Substitutions in a minibinder against a Paenibacillus response regulatory domain

The target is a response regulatory domain-containing protein from Paenibacillus.

Target sequence: MKAILIDDELLALSYLEFQLLKMDHSILEIISKLTNPYDAIELVKHTKVDIAFIDIELPEINGIELAERLLEYNPDLKVVFITANQEYAVESFDLNAIDYIVKPIRFERLSKTMHRISEVIPSM

Starting binder: SEEETEEERRLTRLAKRLLRNYYEEREEHAGDPDEEELFKKFLRDAIRIARNVGAKRLVRFLEEILAQ

Predicted structure:
């Protein structure tokens, strides 16, 4: 699956990449790490992206709104939310997100997320 | 200058939180050579980001970890 990571903090993006590759690097191909939500929208318009890991707390537009806009261009996009804030869990459910992870990300919790991701991988 | 910017403070808090998370999990699981190389890549990225912000104390701290 081709993945993008979106968080307004570069260090958080680097750490999330480290965590994902540590868990299983054969499922995900991380094609971009983005701090600007509008760059993510532009990327999805022109590139096939299978999954997005989105921090909800972004400047200017929150990650829920970002996910809604990405889904307008790619309705099959899979979404995982990773955030310090629990208040958006209902909105995540309404978007059919694969997972909603509250920071800090624990090994056991991320393992469950990776299992859910593996269940949506097409065999083809 | 000796004056710490808000951006530097925010980055330092985040770096400490992420490193604490890493070390706590490392104590729970045996080290893997591939994981060690991935963590070193993270540290190099963190150093570059800290330099771009001008967080000199954080750069020195991260460099000491990388050298271990």
């Amino acid at each position: 699956m081709k993945a993008i990571l979106i968080d307004d903090e570069l260090l958080a993006l680097s750490y999330l990449e480290f965590q994902l590759l540590k868990m299983d690097h054969s499922i995900l191909e991380i094609i971009s790490k983005l701090t600007n939500p509008y760059d993510a929208i532009e990327l999805v318009k022109h590139t096939k992206v299978d999954i997005a890991f989105i921090d909800i707390e972004l400047p200017e537009i929150n990650g829920i709104e970002l996910a809604e806009r990405l889904l307008e261009y790619n309705p099959d996009l899979k979404v995982v939310f990773i955030t310090a804030n629990q208040e958006y869990a209902v909105e995540s459910f309404d978007l059919n997100a694969i997972d909603y992870i509250v920071k800090p990300i624990r090994f056991e919790r991320l393992s469950k997320t990776m299992h859910r991701i593996s269940e949506v991988i097409p065999s083809m | 200058s000796e004056e710490e910017t808000e951006e530097e403070r925010r980055l330092t808090r985040l770096a400490k939180r992420l490193l604490r998370n890493y070390y706590e999990e490392r104590e729970e699981h045996a080290g893997d050579p591939d994981e060690e190389e991935l963590f070193k890549k993270f540290l190099r990225d963190a150093i570059r980001i800290a330099r771009n912000v001008g967080a000199k104390r954080l750069v020195r701290f991260l460099e000491e970890i990388l050298a271990q």

All structures and binding outcomes here are computer predictions, with nothing measured at the bench.

The first step, E25D in the binder's first helix, comes out ahead in the prediction and becomes the working design. Like glutamate, aspartate forms a salt bridge with target K22, packs against R106 and F107, and hydrogen bonds to the F107 backbone. The shorter acid may be easier to hold in place, but the contacts themselves don't explain the gain.

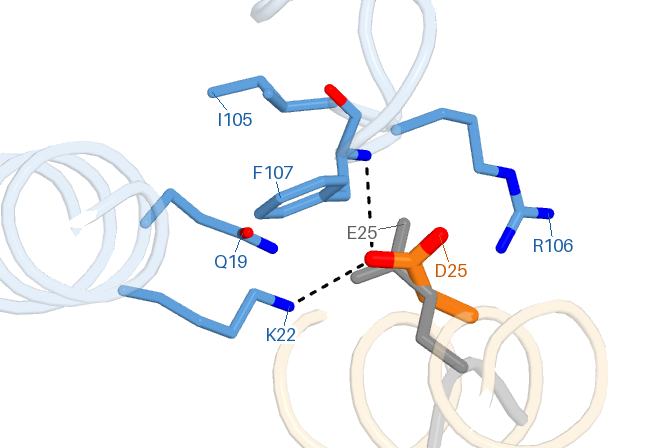
E25D near target K22, R106 and F107, with the old side chain gray, the new one orange and target residues blue. Throughout, dashed lines are the polar contacts of just the one model drawn; some don't hold up in repeat predictions, and the text doesn't count them.

Next, R10F with L14Y is inferior by the score and is dropped. In the first helix, binder R10 makes salt bridges with target D8 and E9, whereas phenylalanine only rests against E9. Tyrosine keeps the leucine's contacts with target E9 and L11 and adds A12. Removing a positive charge beside two acids is a plausible cost, though either substitution could be responsible.

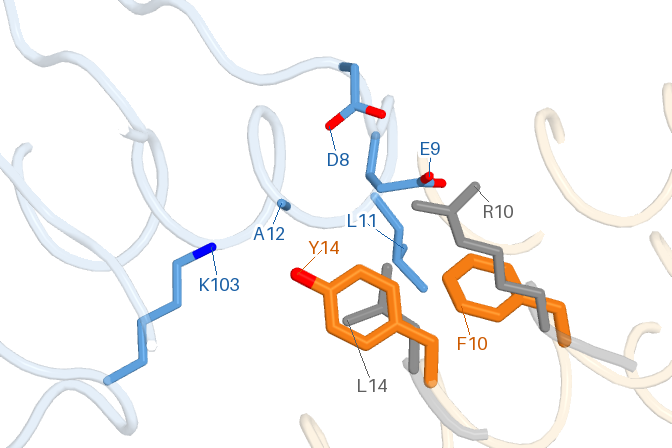
R10F and L14Y beside target D8, E9, L11 and A12.

N21S with D45N also comes out behind. Binder N21 hydrogen bonds to target Y15 and R106, and the smaller serine loses both while still reaching P104 and the I105 backbone. In the second helix, N45 removes a negative charge near target E17 and hydrogen bonds to S14, but binder K41 loses its salt bridge to E17. The lost bonds may outweigh the gains.

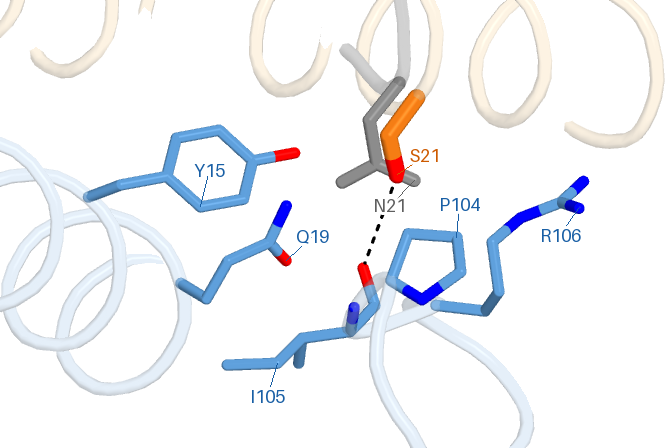
N21S among target Y15, P104, I105 and R106.

E27A is level with the working design by the score and isn't kept. Neither side chain makes a lasting contact with the target, which fits the lack of effect.

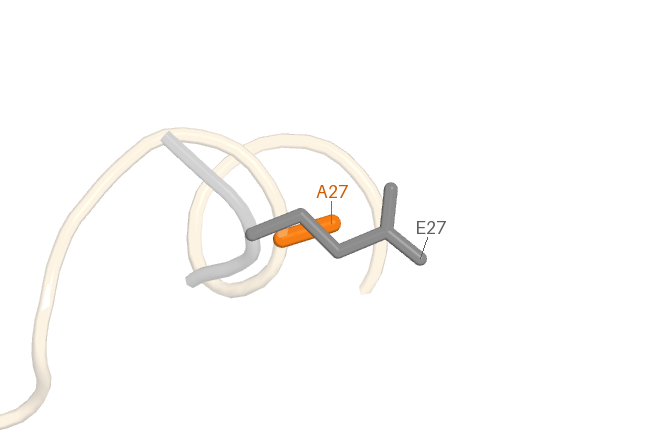
E27A, with no target residue near enough to draw.

L11I with D25S comes out far behind in the prediction. Binder L11 packs against the target's own L11, which the differently branched isoleucine only grazes. Serine still touches target F107 but gives up the K22 salt bridge, the R106 contact and the backbone hydrogen bond. Two parts of the interface suffer together, so the blame can't be divided.

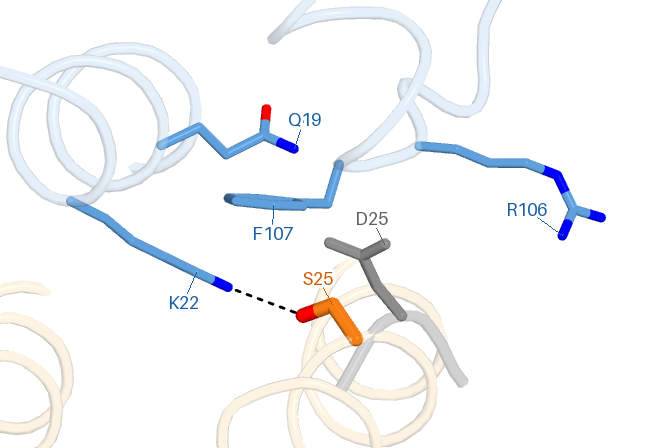
D25S near target K22, R106 and F107.

The pair F42M and I49R is far inferior by the score, and no reliable bound arrangement emerges. In the second helix, binder F42 lies against target L11, S14, Y15 and F18, while I49 covers L10 and L11. Trading a rigid ring for a flexible chain and a hydrophobe for a charge probably suits this largely greasy surface poorly.

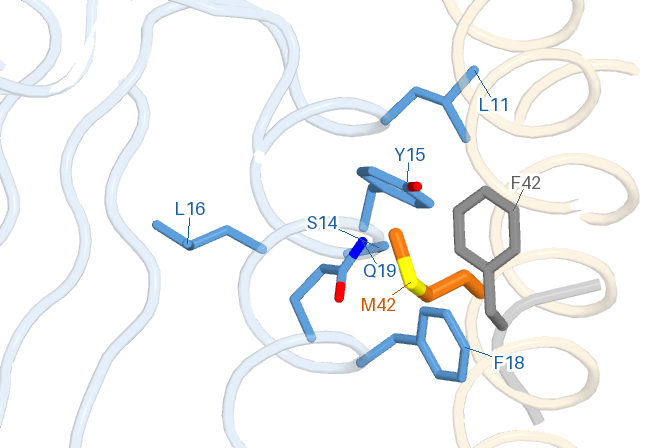
F42M, overlaid on the earlier pose, beside target L11, S14, Y15 and F18.

F42Y comes out about even, so phenylalanine stays. Tyrosine packs against the same four target residues, suggesting that the site accepts an added hydroxyl on the ring without rewarding it.

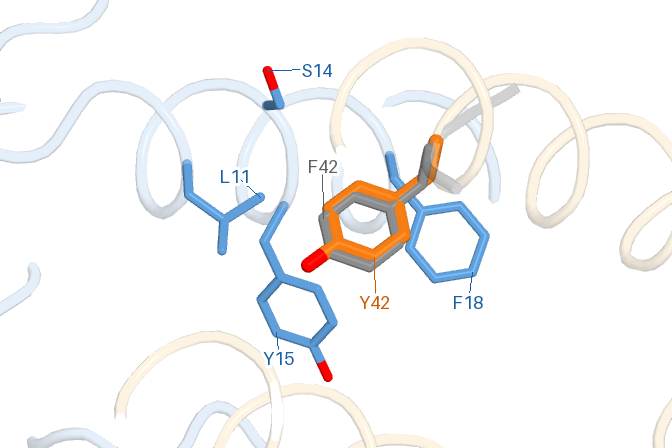
F42Y with target L11, S14, Y15 and F18.

E24D likewise leaves the prediction essentially unchanged and isn't adopted. Binder E24 forms a salt bridge with target R106, which the shorter aspartate hardly reaches. Binder D25 picks up a bridge to that arginine, so the neighboring acid may compensate.

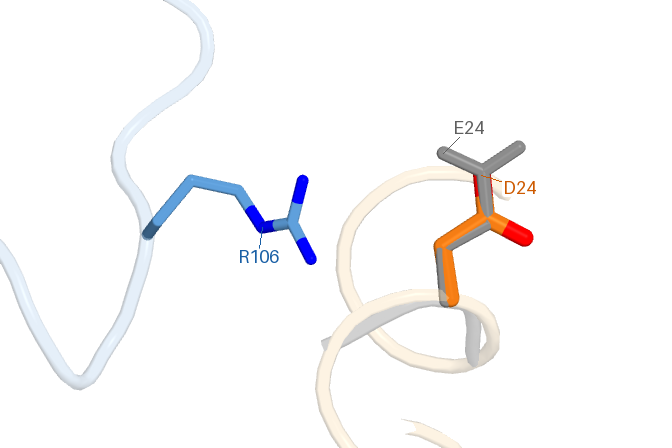
E24D next to target R106.

D45N with A46K is far inferior by the score. Binder D45 sits near the like-charged target E17, and A46 just brushes target L11. The variant has no dependable pose from which to read new contacts. A long, charged lysine may not fit where alanine does, and the earlier D45N variant did retain a pose, but A46K is never tested alone.

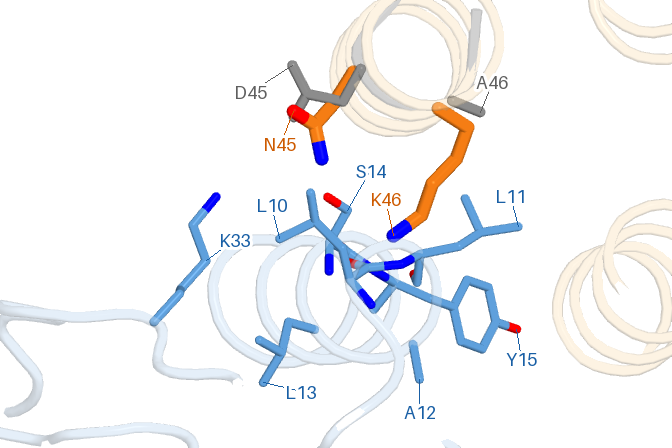
D45N and A46K, overlaid on the earlier pose, near target L10, L11, S14 and K33.

A15L with L38I comes out far behind, again without a trustworthy pose. Binder A15 lightly touches target L11, and L38, in the second helix, packs against target F18, L21 and K22. Both replacements are hydrophobic, which points to shape: leucine may crowd the alanine's space, or isoleucine may fit poorly at 38.

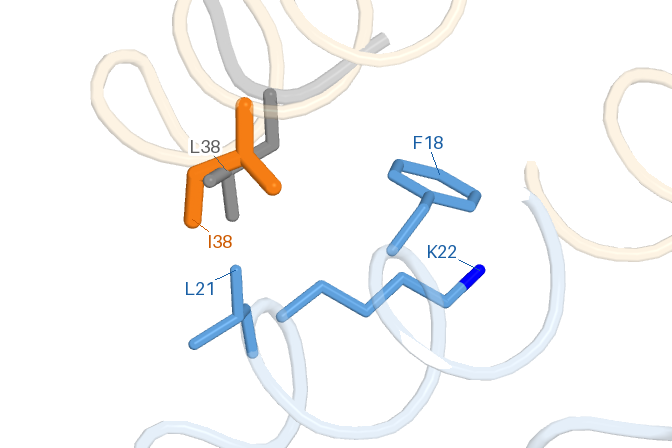
L38I beside target F18, L21 and K22.

R17E with Y22I is superior by the score, and both join the working design. In the first helix, binder R17 has no stable target contact, and glutamate only skims target P104. Isoleucine keeps the tyrosine's packing on target Y15 and F18, without the backbone hydrogen bond to Y15.

Nearby contacts shift too. Binder N21 loses hydrogen bonds to target Y15 and I105 but packs on R106, while D25 exchanges its K22 salt bridge for one with R106 and a hydrogen bond to Q19. The smaller residue at 22 may let the helix settle differently, though neither substitution can be credited separately.

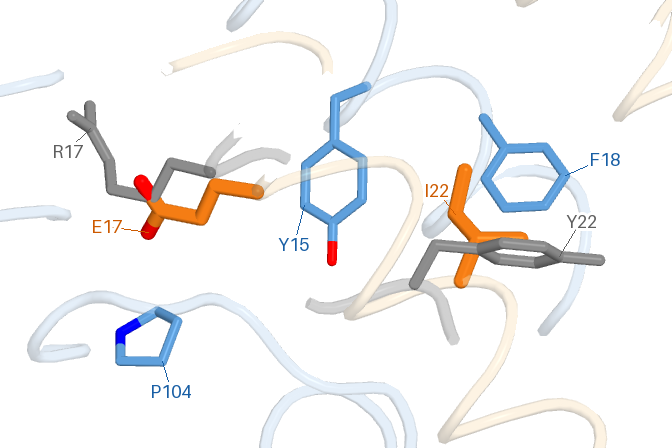
R17E and Y22I near target Y15, F18 and P104.

D34R, in the binder's loop, is roughly tied by the score and is set aside. Aspartate has no regular partner on the target, and arginine finds a hydrogen bond to target H25. An exposed bond at the rim may gain little over bonding to water.

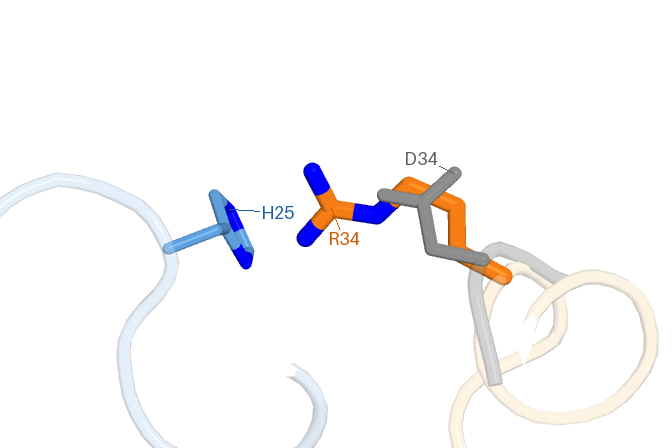
D34R beside target H25.

L18Q comes out behind in the prediction. Binder L18, in the first helix, packs on target L11 and Y15. Glutamine keeps both contacts and adds a hydrogen bond to the L11 backbone, while binder N21 loses its packing on Y15. The new bond probably doesn't repay the cost of burying a polar amide between hydrophobic side chains.

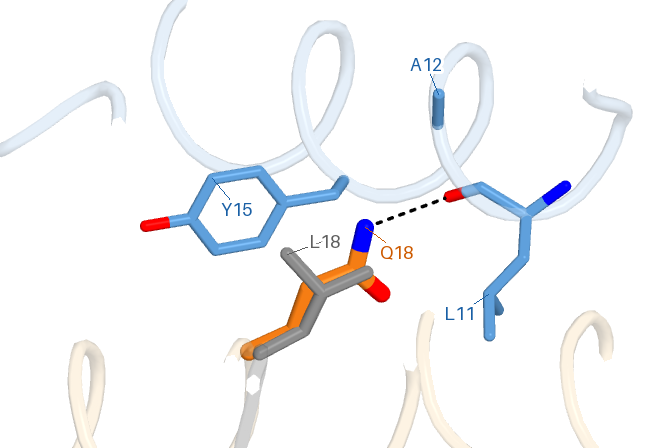
L18Q with target L11, A12 and Y15.

F42A is far inferior by the score, leaving no convincing bound pose. A methyl group can't span target L11, S14, Y15 and F18 as the ring does. Since this substitution comes alone and tyrosine was tolerated, a large aromatic side chain looks central to predicted binding.

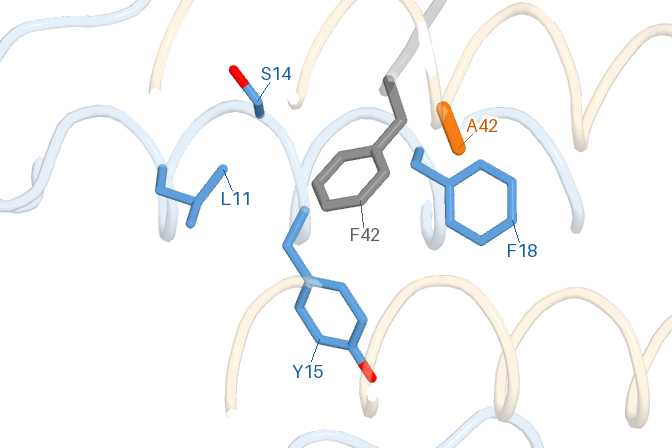
F42A, overlaid on the earlier pose, facing target L11, S14, Y15 and F18.

L18Q with I49R comes out behind and is discarded. Glutamine behaves as before, while arginine keeps the isoleucine's contact with target L10, loses L11 and gains a salt bridge with E9. L18Q is already unfavorable alone, so the effect of I49R is unclear. A pose survives here, which suggests that F42M contributed to the earlier large drop.

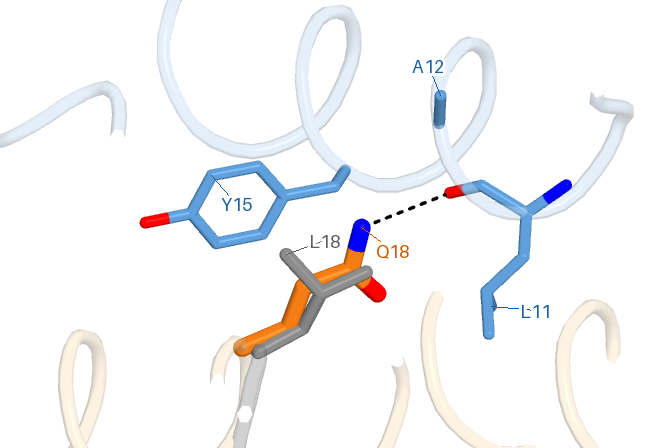
L18Q near target L11, A12 and Y15.

Y23R with E35D is superior by the score, and both are kept. Neither residue at binder position 23 holds a contact with the target. In the loop, binder E35 only packs against target K22, whereas aspartate also forms a salt bridge with it. That gives the lysine an acidic partner again after D25 switched to R106. It is a plausible source of the gain, although Y23R could help indirectly.

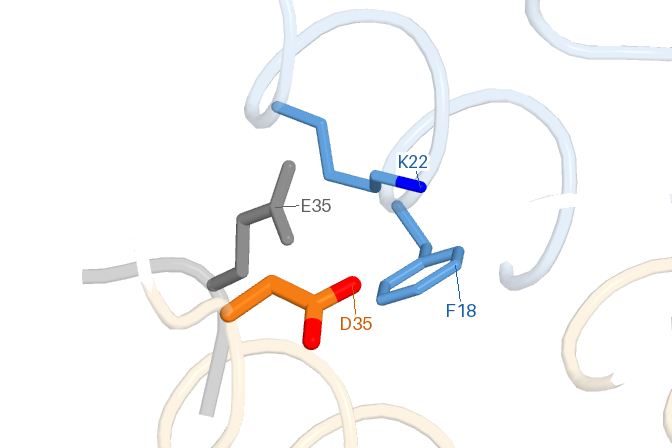
E35D beside target F18 and K22.

The best design overall carries R17E, Y22I, Y23R, E25D and E35D. It comes out far ahead of the start in the prediction, with a confidently modelled interface.

Final binder: SEEETEEERRLTRLAKELLRNIREDREEHAGDPDDEELFKKFLRDAIRIARNVGAKRLVRFLEEILAQ

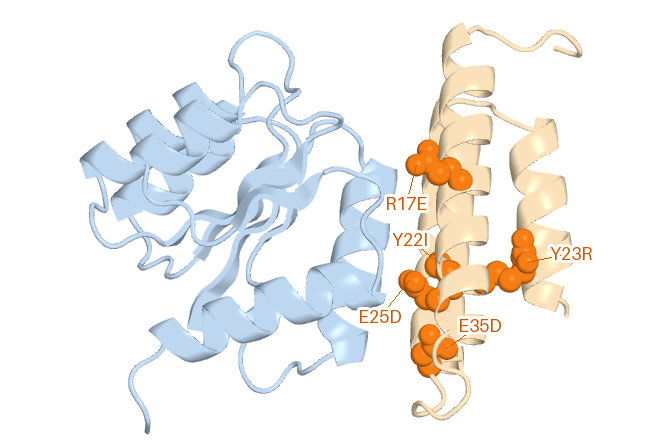
The final complex, with the target pale blue, the binder pale orange and the substituted side chains as orange spheres.

For this target, the predictions favor hydrophobic cover over its L10, L11, Y15 and F18. The clearest needs on the binder are an aromatic ring at 42, either phenylalanine or tyrosine, and leucine over glutamine at 18. Binder L11, L14, I22, L38 and I49 complete that surface, with small alanines at 15 and 46, though these were varied only in pairs.

Around this core, the predictions favor charges that complement the target. Binder D25, supported by E24 and E28, faces target R106, and D35 meets target K22. Binder R10 near target D8 and E9, and N21 against target Y15 and R106, also look worth keeping, while positions 27 and 34 tolerated the changes tried. The modelled results argue against removing the ring at 42 or trading hydrophobic character in the core for a hydrogen bond, and, less directly, against enlarging the alanines or taking the acid from 25.